# Nanobody substitutions against an RRM domain-containing protein

Target, an RRM domain-containing protein from Euteleostomi: LASTIVQVTNLSSAVSSEQMRTLFAFLGDIEELRLYPPDNTPLSFSSKVCYVKYREPSSVGVAQHLTNTVFIDRALIVVPCFLQPTVL

Starting nanobody, numbered sequentially along its chain: QVKLQESGGGLVQPGESLTLSCAVSVRDFSDYMVGWYRQAPGKQREMVASILSEDIILYLDSVKGRFTVSRDNTKNTVKLQMNSLKPEDTAIYYCNAGPPGSSDYGKYWGQGTQVTVSS

A model of the two together, with the target as the first chain:
Amino acid sequence: LASTIVQVTNLSSAVSSEQMRTLFAFLGDIEELRLYPPDNTPLSFSSKVCYVKYREPSSVGVAQHLTNTVFIDRALIVVPCFLQPTVL
Amino acid sequence: QVKLQESGGGLVQPGESLTLSCAVSVRDFSDYMVGWYRQAPGKQREMVASILSEDIILYLDSVKGRFTVSRDNTKNTVKLQMNSLKPEDTAIYYCNAGPPGSSDYGKYWGQGTQVTVSS
């Protein structure tokens, strides 16, 4: 019933998967994390997006508190993901 | 056990500055993410700024550029420099600390310190 996945958008193009994992691991036990585009992809003009799957659904609620906080140079948008991304 | 003590609140006029301080009594302080939250009457508590390291700092969008959070791992303190204060910043400001591993994030709270920006 409850989602275990958050979609994180409006990410800085400078963010790495290591930074995302470190920050979001404080909010819950991560089962999987996928950052798009992946690390080592040539820079682009668009922001990155990250999907984080947590072990517990309660972590999704905790993670949403980061919405509208600026990480690096852009304010995060953290929402529950009820549609499973193809690559998770 | 973790104890947090906020200080530095007060009454100021718009445009003035305040520095809040949070003393955190914990082993391995550098492993904790420490944040400032605020709550105005009738409103939900909201994150204002949080810091783990120089590379992992969060700010509420409405305070970015005006507030600066910093930590001193030798003194187990976190400070919030609040510049260009506005009446809408009026709230009780709480320090919050959490170790790695989600079940404890947001577990430890201070008593709060009142910040009032008179119009």
């Amino acid at each position: 019933l409850a989602s275990t996945i958050v979609q994180v958008t409006n990410l800085s193009s400078a963010v790495s998967s290591e930074q995302m994992r470190t920050l979001f691991a404080f909010l819950g036990d991560i089962e999987e994390l996928r950052l798009y585009p992946p690390d080592n992809t040539p820079l682009s003009f668009s922001s990155k997006v990250c999907y984080v799957k947590y072990r517990e659904p309660s972590s999704v609620g905790v993670a949403q508190h980061l919405t509208n906080t600026v990480f690096i140079d852009r304010a995060l948008i953290v929402v529950p993901c009820f549609l499973q991304p193809t690559v998770l | 056990q973790v104890k947090l003590q906020e200080s530095g609140g007060g009454l100021v006029q718009p445009g003035e500055s305040l520095t809040l301080s949070c003393a955190v009594s914990v082993r391995d302080f550098s492993d904790y993410m420490v944040g400032w939250y605020r709550q105005a009457p009738g409103k939900q508590r909201e994150m204002v700024a949080s810091i783990l390291s120089e590379d992992i700092i969060l700010y509420l969008d409405s305070v970015k550029g005006r507030f600066t959070v910093s930590r001193d791992n030798t003194k187990n303190t976190v400070k919030l420099q609040m510049n260009s204060l506005k009446p809408e910043d009026t709230a009780i400001y709480y320090c919050n600390a959490g170790p790695p591993g989600s079940s404890d994030y947001g577990k430890y709270w201070g008593q709060g310190t009142q910040v009032t920006v008179s119009s």

All structures and effects here come from comparing computed models, and none is measured.

## Around target F26 and F71

Q: Is P100L, in the binder's CDR3, likely to harm binding?

A: Yes, it is likely harmful. In the template (the best design so far, here the starting one), P100 rests against target F26. With leucine, the variant has no reliable modelled position on the target. Its branched side chain may fit poorly beside that ring.

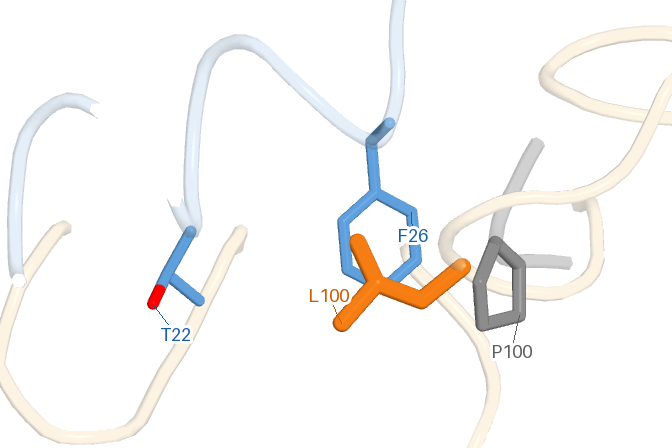
P100L overlaid on the template's pose near T22 and F26, with the old side chain gray, the new one orange and target residues blue. These views use one predicted model apiece and draw its polar contacts as dashes; the text goes by what most predictions agree on, which may be fewer bonds.

Q: Does L58Q, in CDR2, cost us any predicted binding?

A: Yes, predicted binding falls. L58 lies against target L23, L66, T69 and F71, and the glutamine variant finds no convincing placement. A polar amide probably suits this largely hydrophobic patch poorly.

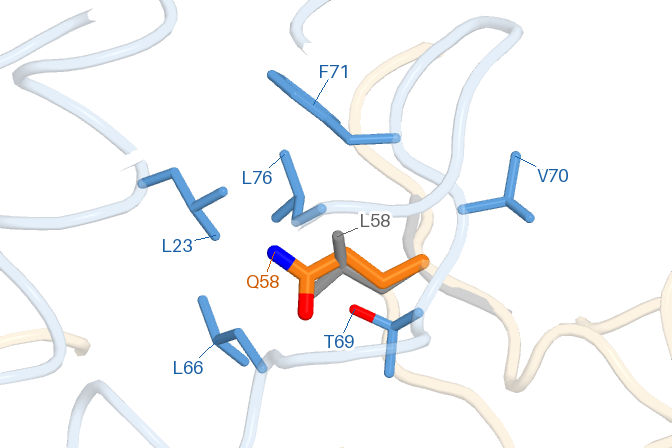
L58Q overlaid on the template's pose, with target L23, L66, T69 and F71.

Q: With M33I, Y59T and P100L, one in each CDR, does the binder become less sticky?

A: Yes, it is predicted to be less sticky. In the template, M33 contacts target L23 and F26, Y59 makes a backbone hydrogen bond with target V70, and P100 meets F26. The variant's placement is uncertain. P100L is unfavorable alone, so the other substitutions cannot be judged.

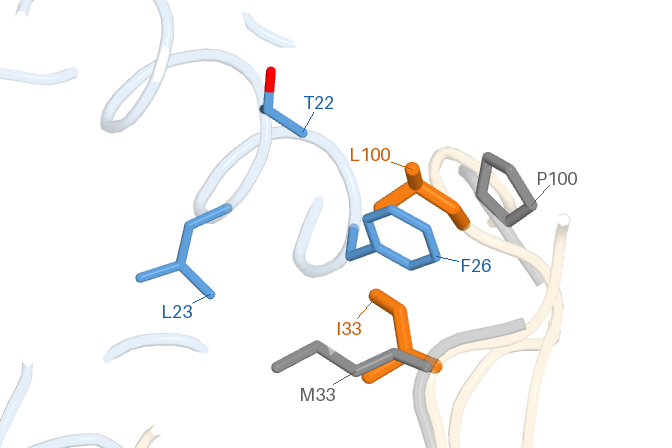
P100L and M33I overlaid on the template's pose, with target T22, L23 and F26.

Q: With D55W, in CDR2, is binding tightened or loosened?

A: Loosened, going by the prediction. D55 only grazes target Q19 and F71, and with tryptophan no dependable complex emerges. A bulky ring may be hard to accommodate where a small, charged side chain sat.

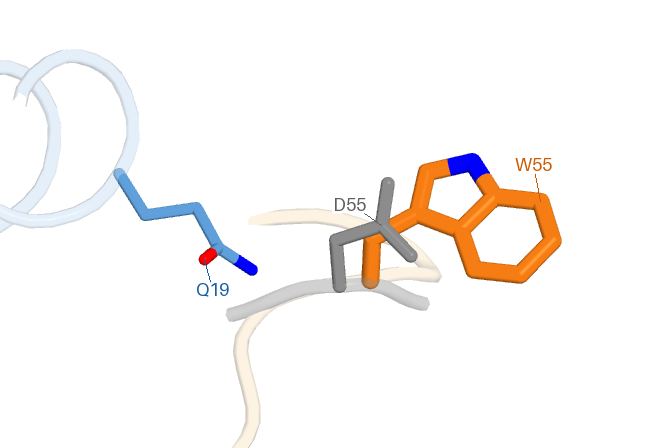
D55W overlaid on the template's pose, with target Q19.

Q: Is Y32T, in CDR1, likely to be harmful?

A: Yes, it likely weakens binding. Y32 just brushes target F26, yet the threonine variant cannot be placed with confidence. So faint a contact explains little; the tyrosine ring may instead support the binder's own loops.

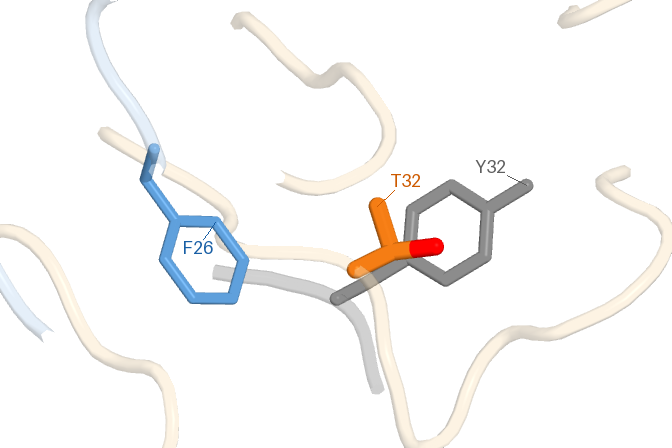
Y32T, with target F26.

## Along the target's helices

Q: Does G106R, in CDR3, cost anything in binding?

A: No, it brings a large predicted gain and becomes the template. G106 has no stable contact, while R106 lightly touches target H65, and the neighboring binder Y105 gains a hydrogen bond to H65. Binder M33, M47 and D61 lose contact with target L23, L66 and A75, respectively. Replacing flexible glycine may steady the loop and orient Y105.

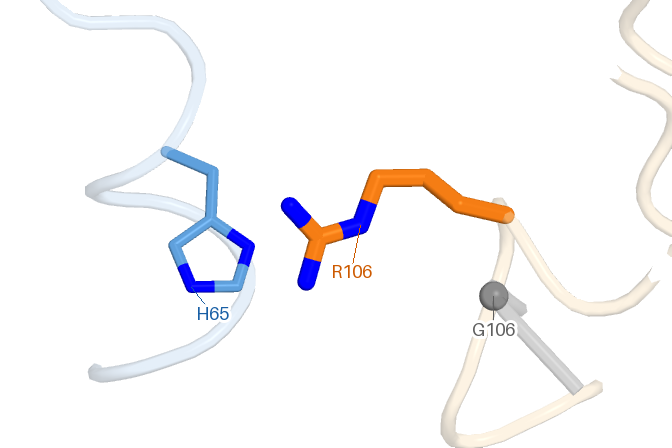
G106R, with target H65.

Q: Does I56M, in CDR2, make the binder less sticky?

A: Yes, less sticky in the model. Methionine contacts target Q19, T22, L23 and F71 just as isoleucine does, and binder D61 regains target A75. The contacts do not explain the loss, though the stiffer, beta-branched isoleucine may fit this surface more snugly.

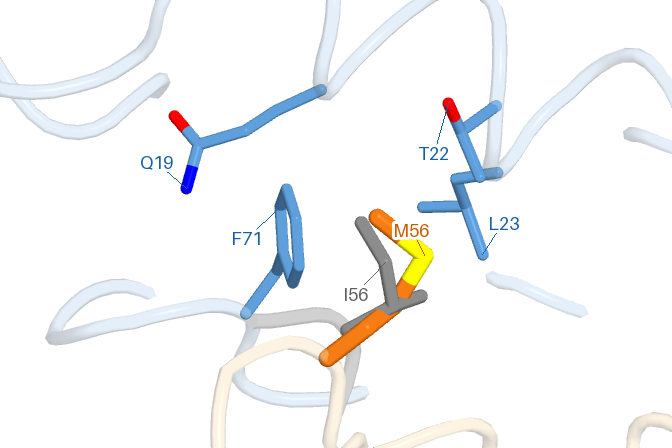
I56M, with target Q19, T22, L23 and F71.

Q: Do L52F, I56F and Y59G, all in CDR2, tighten or loosen binding?

A: They loosen it greatly, by the look of the prediction. Binder L52 normally meets target F26, I56 spans Q19 to F71, and Y59 bonds to the V70 backbone. The variant has no credible docking arrangement. The new rings could crowd the interface and glycine could slacken the strand, but these effects cannot be separated.

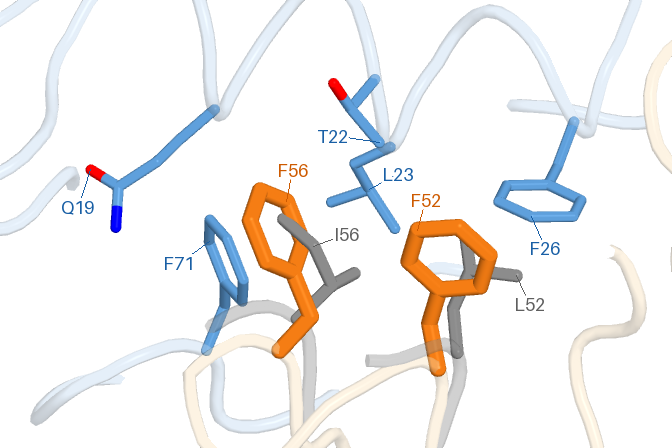
I56F and L52F, with target Q19, T22, L23, F26 and F71.

## CDR3 and CDR2 on the helical face

Q: Is S103T, in CDR3, likely to harm binding?

A: Yes, harm is expected. S103 skims target V62, whereas T103 has no lasting contact. That small change hardly explains the result, though the added methyl group might disturb the loop.

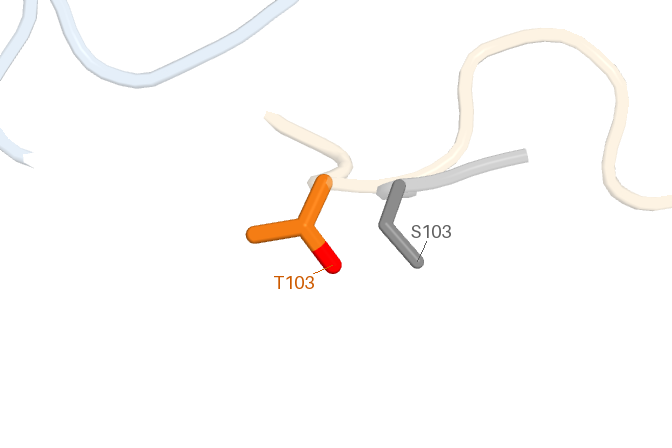
S103T, with no target residue close enough to draw.

Q: Does P100K, in CDR3, cost us any binding?

A: No, predicted binding holds about level, and the template is unchanged. Like proline, lysine rests on target F26, presumably through its hydrocarbon stem. Proline's rigidity therefore seems dispensable, and the trouble with leucine more likely lies in its shape.

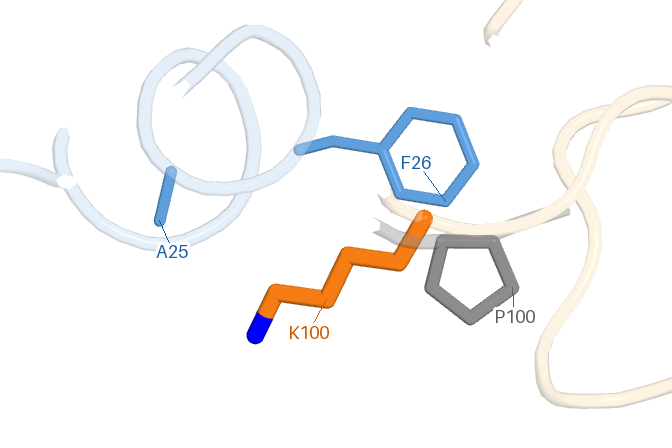
P100K, with target A25 and F26.

Q: With I56L, in CDR2, does the binder become less sticky?

A: Yes, it is predicted to be far less sticky. Leucine keeps target T22, L23 and F71 but loses Q19, and binder Y105 comes off target F26. Binder M47, L60 and D61 gain contacts with target L66, N68 and A75, which do not compensate. As with methionine, hydrophobicity seems insufficient without isoleucine's shape.

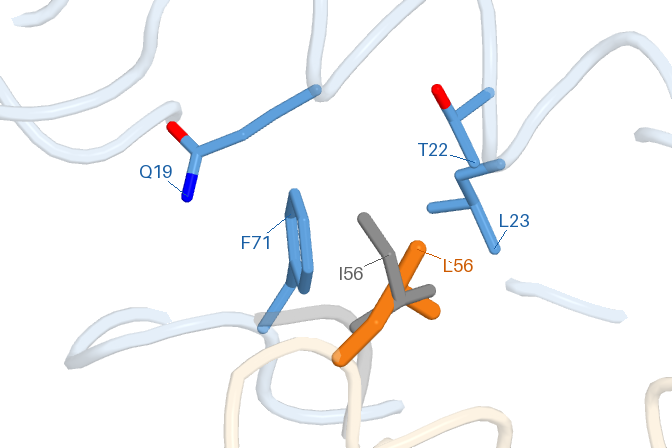
I56L, with target Q19, T22, L23 and F71.

Q: With Y59L in CDR2, plus P99I and Y105F in CDR3, is binding tightened or loosened?

A: Much loosened, according to the model. In the template, Y59 bonds to the target V70 backbone, P99 grazes F26, and Y105 lies on F26, L27 and V62 while hydrogen bonding to H65. The variant's position is unresolved. Phenylalanine lacks the hydroxyl that probably makes the H65 bond, but the other substitutions may also contribute.

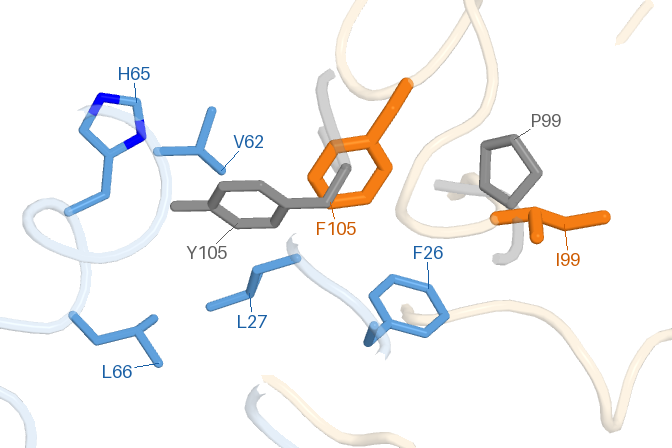
Y105F and P99I overlaid on the template's pose, with target F26, L27, V62, H65 and L66.

## Target A25 to D29 and the V70 strand

Q: Is G101V, in CDR3, likely to be harmful?

A: No, it is likely beneficial, and it becomes the template. G101 only brushes target F26, while V101 makes a backbone hydrogen bond with A25 and contacts L27, G28 and D29. Binder K107 gains a hydrogen bond to the target F26 backbone, and D61 regains A75, although Y105 leaves F26, L27 and V62. Valine may favor a loop shape that pairs with the end of this helix.

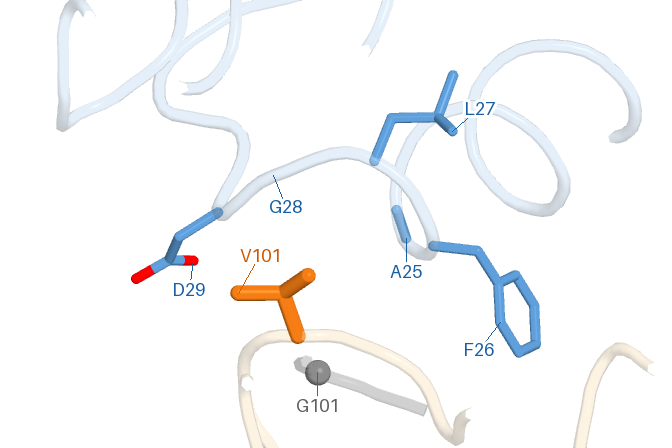
G101V, with target A25, F26, L27, G28 and D29.

Q: Do L52V and Y59Q in CDR2, with P100K in CDR3, cost any binding?

A: No, predicted binding improves, and all three enter the template. V52 and K100 still meet target F26, and Q59 keeps the backbone bond with V70, which needs no tyrosine ring. Binder D55 gains a hydrogen bond to target Q19, and Y105 returns to F26 and L27. Binder M47 and L58 lose target T69, and D61 loses its backbone bond with N68. The interface seems to resettle, but no single substitution can take the credit.

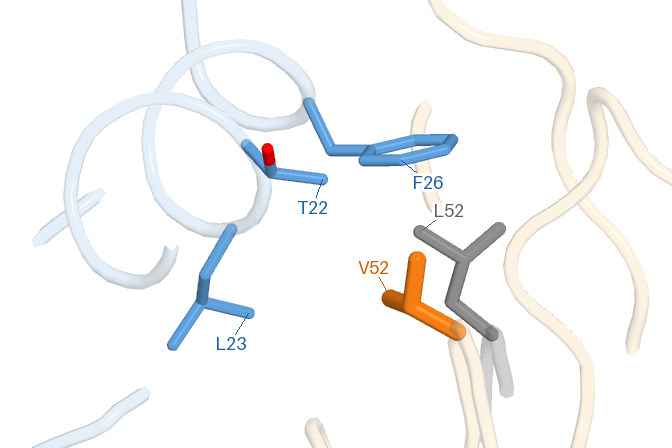
L52V, with target T22, L23 and F26.

Q: Does G98H, in CDR3, make the binder less sticky?

A: Yes, much less sticky, as modelled. G98 makes only glancing contact with target F26, and the histidine variant has no trustworthy bound position. The loop may need glycine's small size or backbone freedom here.

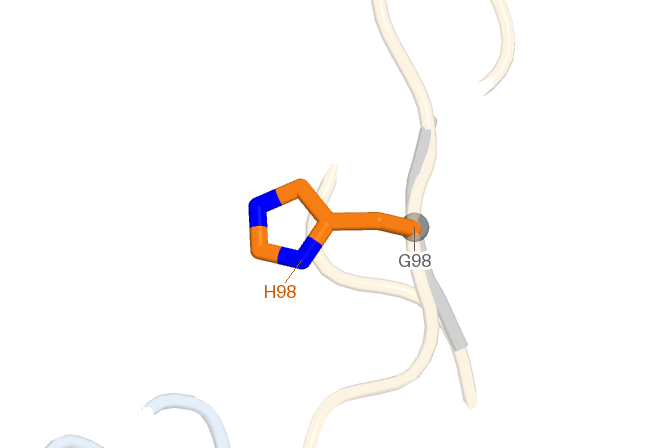
G98H overlaid on the template's pose, with no target residue close enough to draw.

Q: With Y32M, L58V and Y105R, one in each CDR, is binding tightened or loosened?

A: Sharply loosened, the prediction suggests. In the template, Y32 grazes target F26, L58 covers L23, L66 and F71, and Y105 lies along F26, L27, V62 and H65, hydrogen bonding to H65. The variant cannot be docked reliably. Valine shortens one hydrophobic anchor and arginine puts charge in place of another, though blame cannot be apportioned.

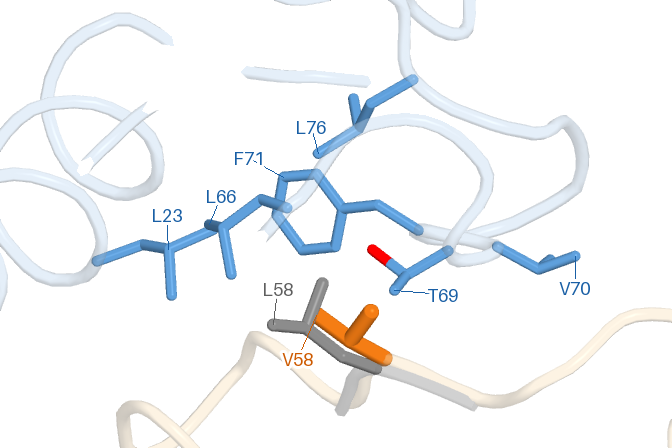
L58V overlaid on the template's pose, with target L23, L66, T69 and F71.

## What this target wants

The best design carries L52V, Y59Q, P100K, G101V and G106R. It has a confidently modelled interface and far better predicted binding than the start.

Its sequence: QVKLQESGGGLVQPGESLTLSCAVSVRDFSDYMVGWYRQAPGKQREMVASIVSEDIILQLDSVKGRFTVSRDNTKNTVKLQMNSLKPEDTAIYYCNAGPKVSSDYRKYWGQGTQVTVSS

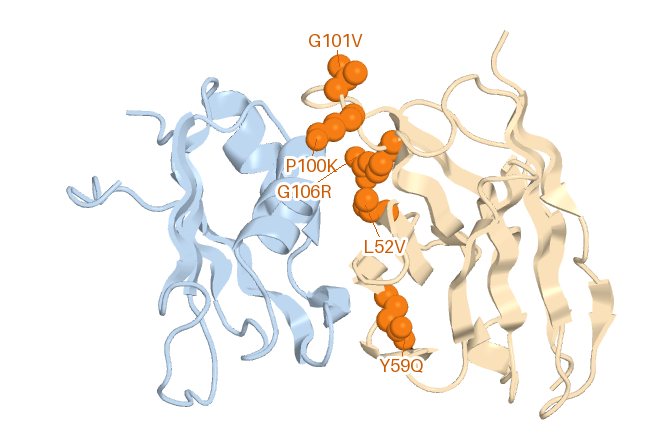
The final complex, with the target pale blue, the binder pale orange and side chains that differ from the start as orange spheres.

The predictions favor hydrophobic side chains of particular shapes against target L23, L66 and F71, with isoleucine at binder position 56 and leucine at 58. Target F26 is surrounded by binder M33, V52, Y105 and K100, where proline also serves. Polar contacts edge this core: binder Y105 and R106 hydrogen bond to target H65, D55 to Q19, and Q59 and K64 to the backbones of V70 and D73.

In CDR3, the predictions favor valine at 101 and arginine at 106, but glycine at 98. Light contact is thus no guarantee that a position is free to change. They argue against methionine or leucine at 56, glutamine at 58, leucine at 100, tryptophan at 55, histidine at 98, and threonine at 32 or 103.